The target is the archaeal small ribosomal subunit protein eS17: MPHTRERPLSGVSWMGCVKPSYIKNFAKKLLSTYEGEFTTDFEMNKEKVSAYTNVRNKAIRNRIAGYITRILEQRATLGAGVESNV

The starting binder is a nanobody (VHH): EVQLVESGGGLVQPGGSLRLSCAASGFNVSKYLHSWVRQAPGKGLEWIGRISLSGNTKYNPSLKSLVTISRDNSKNTLYLQMNSLRAEDTATYYCARVVVIDIFSFEPTMKYWGQGTTVTVSS

Folding the sequences together gives this model.
């Protein structure tokens, strides 16, 4: 039987507001945990967030996937052009 | 039936090395995220590291120089290589399949566990 570990929800509210830093930090956790499993394709990343997490709220899922997508696009841009000239 | 079976534990001298195995059956190891964890006598679980579906690894920073996780897909088996072992590394070592990452705790939820293999580091 699976055991659910309940955590206090202090500092987090799913009823009205999830802070951007919470979304950012969770997205970073997913990127570090599932290295190489996310892409720059937002639609695929939405599906992967649903598969790899217990997030069920579509707005929260979309925010997480959006941040993952943006990070990976920024990394691709930085890797392509920034490192060499200054 | 999903099963994970650890092996390779035993007695080792300080400074020694050991490779643990985690044989999987009932599923393909390359399709899931897996973690190695350990539990010293009388203590809680300590996360050692993980291996992703694509083979990328990450380690507990305090153990990173001592451990290496790998996977052999043809044998459907995960490995934990441990080097420079010390008495504090005495523990039961487990491999586990990760189900999901929990949004509330940021921790992986691990459902399928092996029975563990015991490593004792002693002179």
């Amino acid at each position: 039987m699976p055991h659910t570990r309940e955590r206090p929800l202090s500092g987090v509210s799913w009823m009205g507001c999830v802070k951007p830093s919470y979304i950012k930090n969770f997205a970073k956790k997913l990127l570090s945990t599932y290295e190489g499993e996310f892409t720059t394709d937002f639609e695929m990343n939405k599906e992967k967030v649903s598969a790899y997490t217990n997030v069920r709220n579509k707005a929260i899922r979309n925010r997480i996937a959006g941040y993952i997508t943006r990070i990976l696009e920024q990394r691709a841009t930085l890797g392509a052009g920034v490192e060499s000239n200054v | 039936e999903v099963q994970l079976v650890e092996s390779g534990g035993g007695l080792v001298q300080p400074g020694g090395s050991l490779r643990l195995s985690c044989a999987a059956s009932g599923f393909n190891v390359s399709k899931y995220l897996h973690s190695w964890v350990r539990q010293a006598p009388g203590k809680g679980l300590e996360w050692i590291g993980r291996i992703s579906l694509s083979g990328n690894t990450k380690y507990n920073p305090s153990l990173k120089s001592l451990v290496t996780i790998s996977r052999d897909n043809s044998k459907n088996t995960l490995y934990l290589q441990m080097n420079s072992l010390r008495a504090e590394d005495t523990a039961t070592y487990y491999c586990a399949r990760v189900v999901v990452i929990d949004i509330f705790s940021f921790e992986p939820t691990m459902k399928y566990w092996g029975q563990g293999t015991t490593v004792t580091v002693s002179s």

Residues are numbered sequentially along each chain, without an antibody numbering scheme. All structures here were computed, so every effect on binding is a prediction rather than a measurement.

The site combined a helical face of the target, including Tyr22, Phe26, Leu30 and Thr33, with the neighbouring stretches Tyr34 to Glu37 and Tyr52 to Val55. In the starting model, the binder's CDR3 laid Ile101, Ile103 and Phe106 against the helical face and hydrogen-bonded to target Tyr52 and Asn54, while its Phe104 reached target Leu9 and Trp14. CDR2 made mostly polar contacts between target Ser32 and Glu37, and Leu33 of CDR1 rested against target Tyr34.

## Round 1: Val98→Pro/Ile101→Leu

Both swaps lay in CDR3. Val98 only grazed target Tyr34, whereas Ile101 nestled against target Phe26, Leu30, Thr33 and Tyr34 and shared a backbone hydrogen bond with Tyr52.

Predicted affinity decreased, so the starting design remained the running best. Pro98 made no lasting contact. Leu101 traded target Thr33 and Tyr34 for Lys29 and added a backbone bond to Asn54, while binder Arg50 lost contacts at target Ser32 and Thr33. Proline may have strained the base of the loop, but the two effects were not separated.

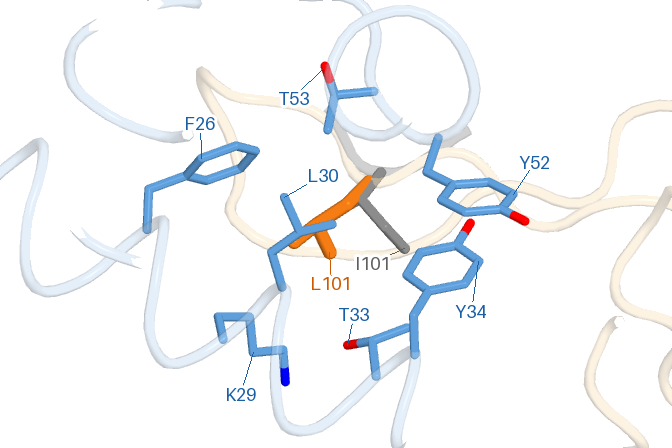
Ile101→Leu, with the old side chain in gray, the new one in orange, and target residues including Phe26, Leu30 and Tyr34 in blue. Only one of the repeated predictions is pictured each time, with dashes for its possible hydrogen bonds; the discussion ignores those that don't recur across predictions.

## Round 2: Ser52→Thr

In CDR2, Ser52 lightly brushed target Thr33, Glu35 and Glu37.

Threonine brought a large predicted gain and was carried forward. It lay against target Tyr34 and Glu37 and hydrogen-bonded to the latter. Nearby, binder Arg50 gained a salt bridge to target Glu35, the binder's Leu53 backbone bonded to target Glu37, and binder Lys58 bonded to target Ser32. Threonine adds a methyl group while keeping a hydroxyl, which probably filled space and steadied this polar network.

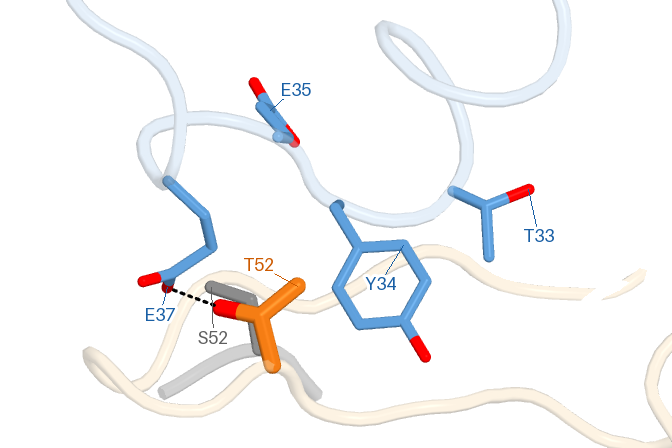
Ser52→Thr beside target Thr33, Tyr34, Glu35 and Glu37.

## Round 3: Asn56→Asp

Asn56, also in CDR2, leaned on target Glu35 and hydrogen-bonded to its backbone.

The modelled interaction got weaker, and asparagine stayed. Asp56 still touched target Glu35 but lost the hydrogen bond, and the salt bridge from binder Arg50 disappeared. Aspartate lacks the amide's hydrogen-bond donor, and its negative charge probably suits this acidic loop poorly.

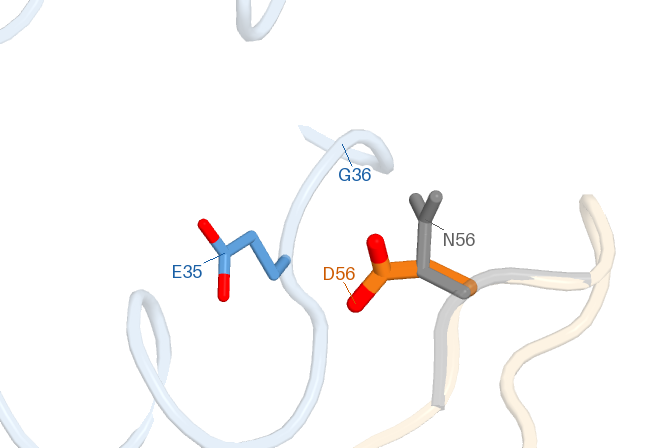
Asn56→Asp next to target Glu35 and Gly36.

## Round 4: Asp102→Glu

Asp102 in CDR3 formed a hydrogen bond with target Asn54. Glutamate carries the same charge on a side chain one carbon longer.

Predicted affinity decreased sharply, and the swap was dropped. The variant could not be placed reliably on the target, so its contacts offer no explanation. The position may depend on aspartate's short reach.

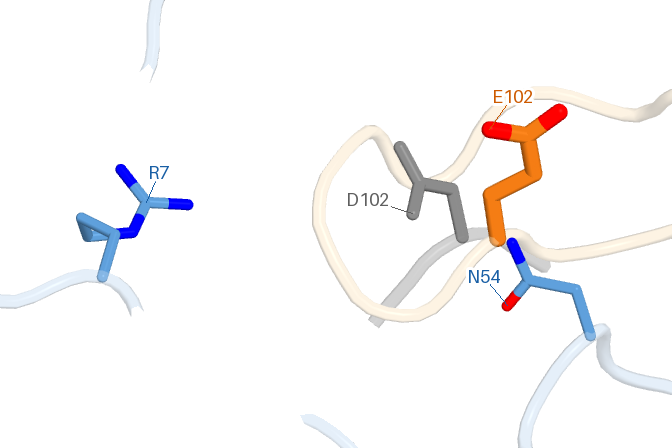
Asp102→Glu with target Arg7 and Asn54.

## Round 5: Phe106→Met/Thr109→Tyr

Within CDR3, Phe106 covered target Tyr22, Asn25, Phe26 and Lys29, while Thr109 had no consistent partner.

The pair was predicted to be deleterious and was not kept. Met106 retained the other contacts but lost target Lys29, and Tyr109 found no partner either. A flexible methionine may cover the helix less well than a flat ring, although this round alone could not assign the loss.

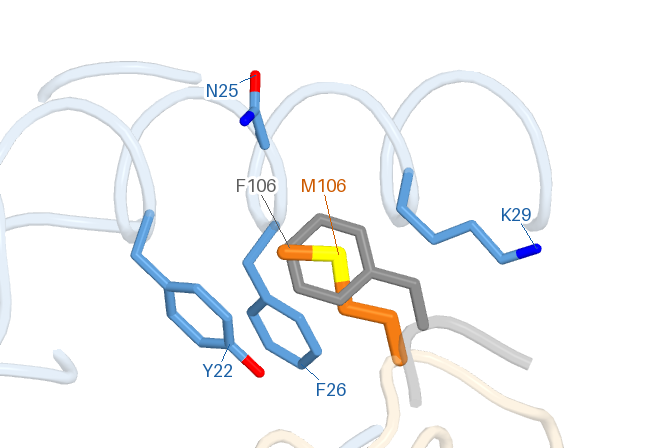
Phe106→Met against target Tyr22, Asn25, Phe26 and Lys29.

## Round 6: Phe106→Tyr

This swap added a hydroxyl to the CDR3 ring that lay across target Tyr22, Asn25, Phe26 and Lys29.

Predicted binding was much weaker, leaving the running best unchanged. Tyr106 hydrogen-bonded to the backbone of target Tyr22 and Phe26 but lost Lys29. The binder shifted, and its Phe104 lost a contact with target Met15. Accommodating the hydroxyl apparently cost more than the new bonds returned.

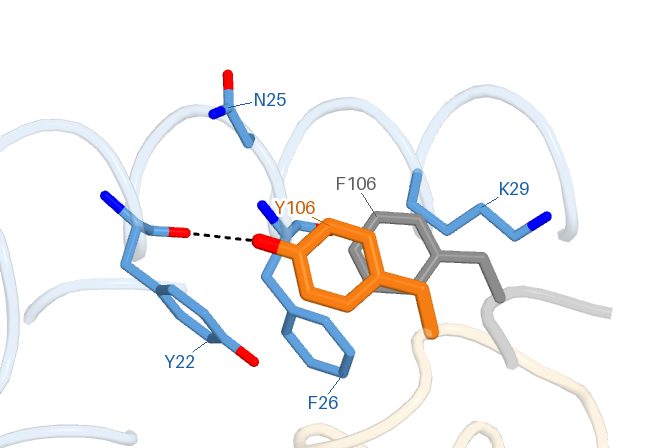
Phe106→Tyr among target Tyr22, Asn25, Phe26 and Lys29.

## Round 7: Ile101→Trp/Phe106→Trp

These two CDR3 residues shared the target's helical face, with binder Ile101 reaching from target Phe26 to Tyr34 and binder Phe106 from target Tyr22 to Lys29.

The result was a large predicted loss, and neither swap was retained. The binder adopted a different pose, with Trp101 on target Leu9 and Asn54 and Trp106 on target Phe26, Lys29 and Leu30. Together, the two indole rings were probably too bulky for the original arrangement.

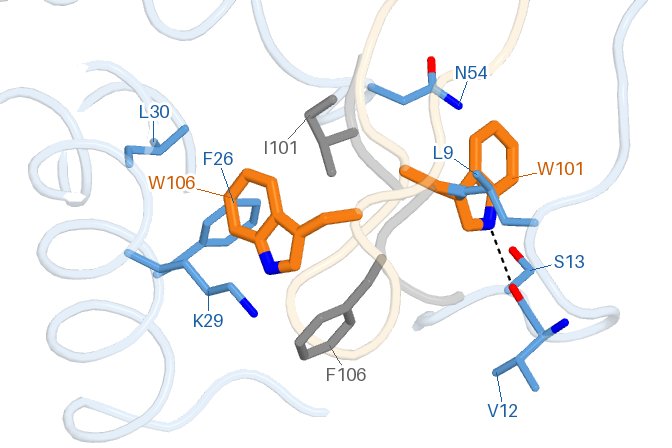
Ile101→Trp/Phe106→Trp near target Leu9, Phe26, Lys29, Leu30 and Asn54, with the old binder overlaid on the new pose.

## Round 8: Val99→Leu

Val99 in CDR3 made only glancing contact with target Tyr34 and Ala51.

With leucine, the modelled interaction got far weaker, so the running best stood. No trustworthy pose emerged to show why. One possibility is that the loop has little room for a larger side chain here.

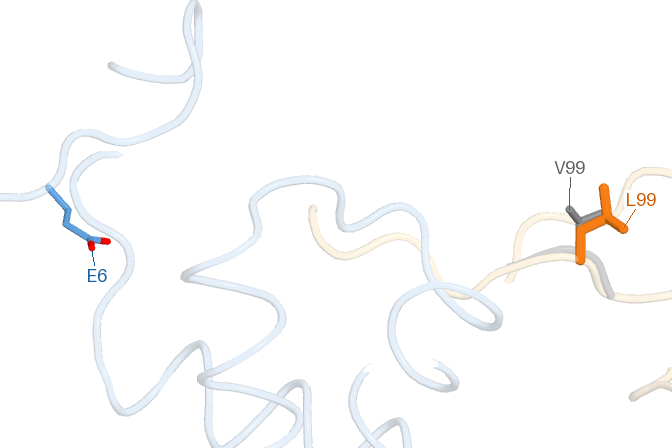
Val99→Leu with target Glu6.

## Round 9: Phe104→Tyr

In the running best, Phe104 of CDR3 rested on Pro8, Trp14 and Met15 near the target's N terminus.

The swap was predicted to be roughly neutral and was not adopted. Tyr104 left those partners and merely skimmed target Tyr22 and Asn54. This suggests that the ring's contacts with the N-terminal segment contributed little.

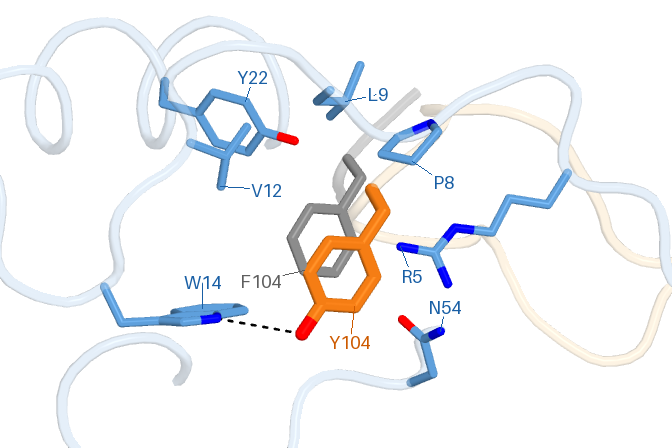
Phe104→Tyr with target residues including Pro8, Trp14, Tyr22 and Asn54.

## Round 10: Leu33→Tyr/Ile101→Tyr

Leu33 in CDR1 and Ile101 in CDR3 converged on target Thr33 and Tyr34, and the isoleucine also met target Phe26, Leu30 and the Tyr52 backbone.

Predicted affinity decreased greatly, and both swaps were discarded. The binder's placement was too uncertain to assign contacts. Two large rings may have crowded the same patch, though either alone could have been responsible.

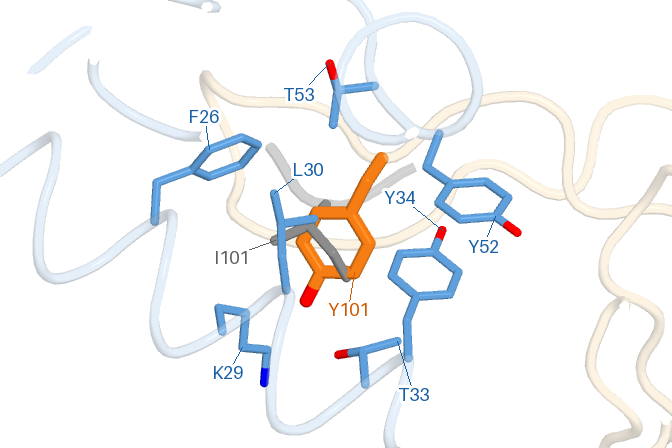
Ile101→Tyr with target residues including Phe26, Leu30, Thr33 and Tyr34.

## Round 11: Tyr112→Ile

Tyr112, at the end of CDR3, had no persistent contact with the target.

Predicted binding was weaker, so tyrosine was retained. Ile112 made no lasting contact either, but binder Phe104 lost its contact with target Met15. These contacts do not readily explain the result, and the tyrosine may instead support the loop's shape.

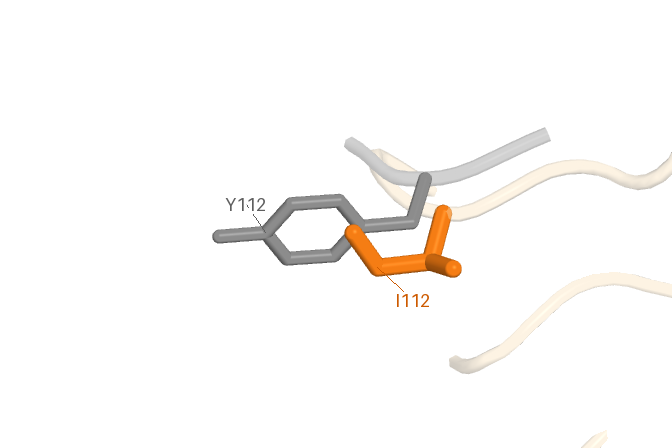
Tyr112→Ile, with no target residue near enough to be drawn.

## Round 12: Phe106→Met

Methionine was now tried alone in place of the CDR3 ring that covered target Tyr22, Asn25, Phe26 and Lys29.

It gave a predicted loss and was set aside. Met106 again missed target Lys29, although binder Asp102 gained packing against target Asn54. This swap could therefore account for the loss in round 5, probably through poorer coverage of the helix.

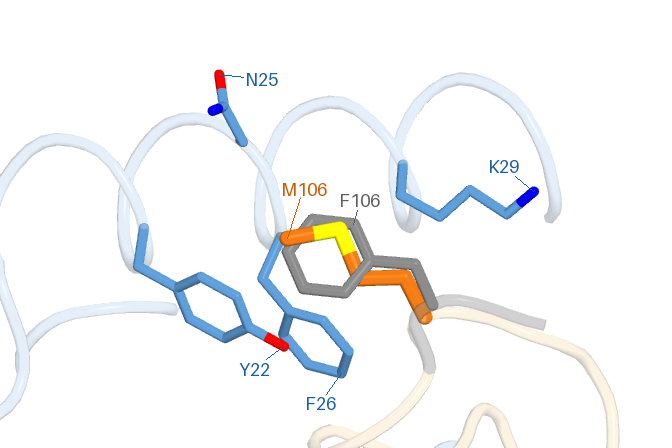
Phe106→Met beside target Tyr22, Asn25, Phe26 and Lys29.

## Round 13: Asp102→Trp

Here a large aromatic residue replaced the CDR3 aspartate that hydrogen-bonded to target Asn54.

The swap was predicted to be strongly deleterious, and aspartate stayed. Trp102 touched target Val18, Tyr22, Phe26, Val55 and Ile60, with backbone bonds to Tyr22 and Asn54. However, the binder shifted, and despite new contacts elsewhere, its Arg50 lost both the bond to target Ser32 and the salt bridge to Glu35. Burying the indole seems to have displaced a more favorable interface.

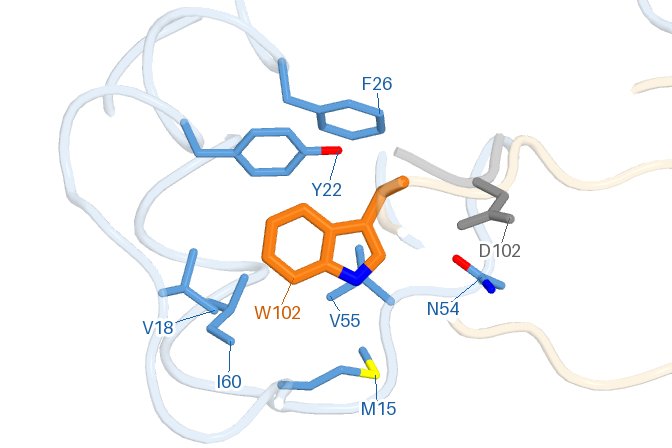
Asp102→Trp near target Tyr22, Phe26, Asn54, Val55 and Ile60, with the old binder overlaid on the new pose.

## Round 14: Phe106→Arg/Tyr112→Phe

Of these CDR3 residues, Phe106 lay along the target helix from Tyr22 to Lys29, while Tyr112 had no regular target partner.

The modelled interaction got much weaker, and the running best was unchanged. The variant had no dependable pose. A positive charge near target Phe26 and Lys29 is a plausible cause, but the loss of the hydroxyl at binder position 112 was not tested separately.

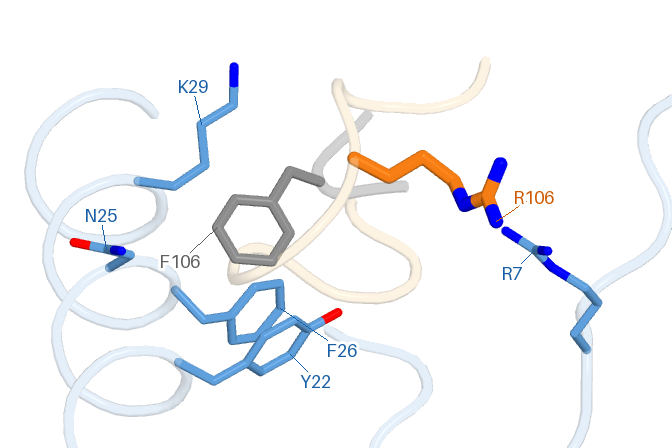
Phe106→Arg near target Tyr22, Asn25, Phe26 and Lys29, with the variant overlaid on the earlier design's pose.

## Round 15: Val100→Tyr

Val100 in CDR3 sat against target Tyr52 and Thr53.

Predicted affinity increased, and Tyr100 joined Thr52 in the running best. The new residue lay on target Thr53 and Asn54, giving up Tyr52. Its broad ring may cover this loop better than a small branched side chain can.

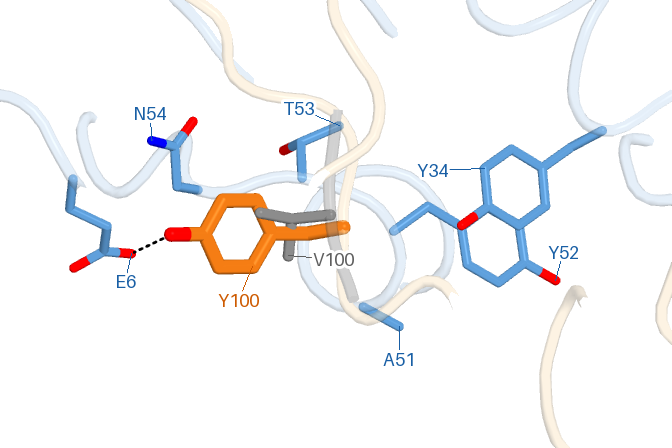
Val100→Tyr with target residues including Tyr52, Thr53 and Asn54.

## Round 16: Tyr100→Ile/Phe104→Tyr

In the updated CDR3, Tyr100 touched target Thr53 and Asn54, and Phe104 touched target Arg7 and Trp14.

Predicted binding was weaker, so neither swap was carried forward. Ile100 contacted target Tyr52, Thr53 and Asn54, while Tyr104 met target Trp14 and Met15. Because Phe104→Tyr had been about neutral in an earlier background, removing the ring at position 100 is the likelier cause.

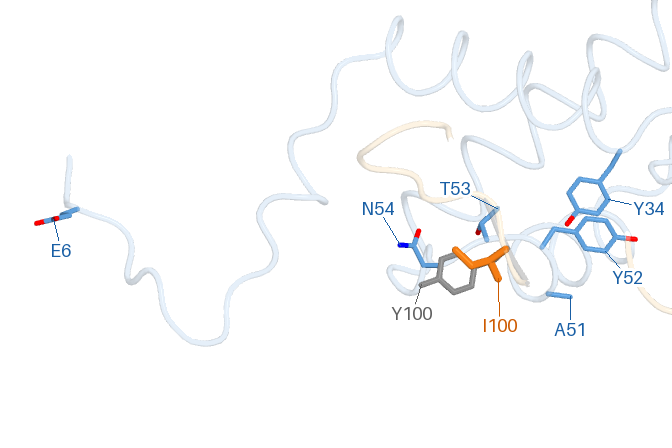
Tyr100→Ile with target residues including Tyr52, Thr53 and Asn54.

## Round 17: Thr52→Ile

Thr52 in CDR2 pressed against target Tyr34 and Glu37 and hydrogen-bonded to the glutamate. Isoleucine is similarly branched but has no hydroxyl.

A predicted loss followed, and threonine stayed. Ile52 touched target Tyr34, Glu35 and Glu37 without the hydrogen bond. Also gone were the links from binder Leu53 to target Glu37, binder Arg50 to target Glu35, and binder Leu33 to target Thr33. Taken with the serine comparison, this suggests that the position benefits from both a hydroxyl and a small branch.

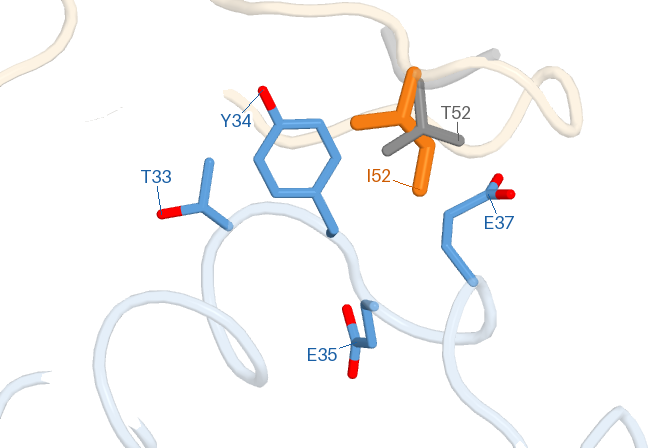
Thr52→Ile beside target Thr33, Tyr34, Glu35 and Glu37.

## Round 18: Val99→Ala/Ile101→Leu

In CDR3, Val99 just grazed target Ala51. Ile101 contacted target Phe26, Leu30, Thr33 and Tyr34 and bonded to the Tyr52 backbone.

The pair was predicted to be beneficial and entered the running best. Ala99 still only grazed target Ala51, while Leu101 lay on target Phe26, Lys29 and Leu30 and kept the backbone bond. The contacts do not clearly explain the gain, though a smaller residue at 99 may have let the loop settle. Leu101 had also appeared in round 1, alongside proline and with the opposite outcome, but neither of the present swaps was tested alone.

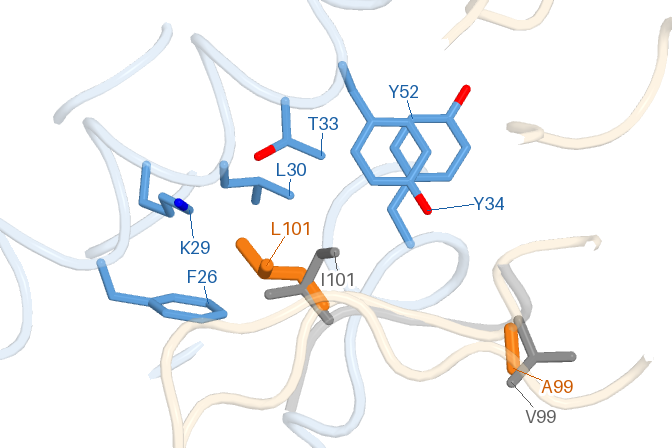
Val99→Ala/Ile101→Leu with target residues including Phe26, Lys29, Leu30 and Tyr52.

## The resulting design

The overall best carried Ser52→Thr/Val99→Ala/Val100→Tyr/Ile101→Leu. Its predicted binding was much stronger than that of the starting design, and its interface was modelled with confidence.

Its sequence is: EVQLVESGGGLVQPGGSLRLSCAASGFNVSKYLHSWVRQAPGKGLEWIGRITLSGNTKYNPSLKSLVTISRDNSKNTLYLQMNSLRAEDTATYYCARVAYLDIFSFEPTMKYWGQGTTVTVSS

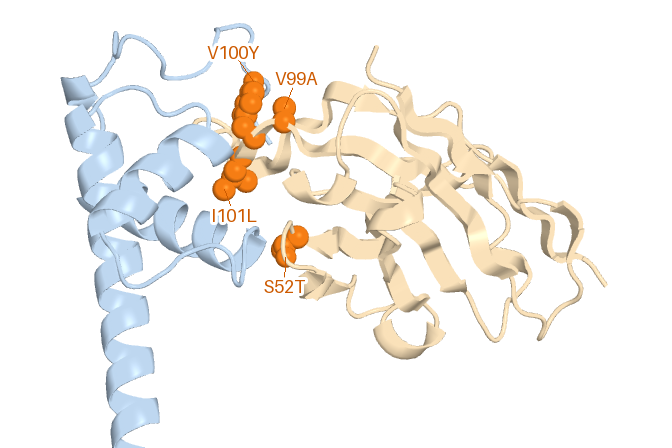
The whole final complex, with the target in pale blue, the binder in pale orange, and side chains that differ from the start as orange spheres.

## What the predictions favor

Against the target's helical face around Phe26, the predictions favor a hydrophobic CDR3 surface made of Leu101 (paired with Ala99), Ile103 and Phe106. Phenylalanine outranked every alternative tried at 106, whereas Ile103 was never varied. Beside target Thr53 and Asn54, they favor an aromatic tyrosine at binder position 100 and a short, hydrogen-bonding aspartate at 102.

At the target's acidic Glu35 and Glu37, they favor hydrogen-bond donors in CDR2, especially Thr52 and Asn56. Binder position 104 tolerated either phenylalanine or tyrosine, while Tyr112 was preferred to isoleucine despite lacking a target partner.

The predictions argue against a negative charge at binder position 56, removing the hydroxyl at 52, and enlarging 99 or 102. Bulky aromatics at 101 also fared poorly, though they were only tried in pairs. New contacts that came with a displaced binder consistently accompanied large predicted losses, so the favored side chains are those that fit the existing pose.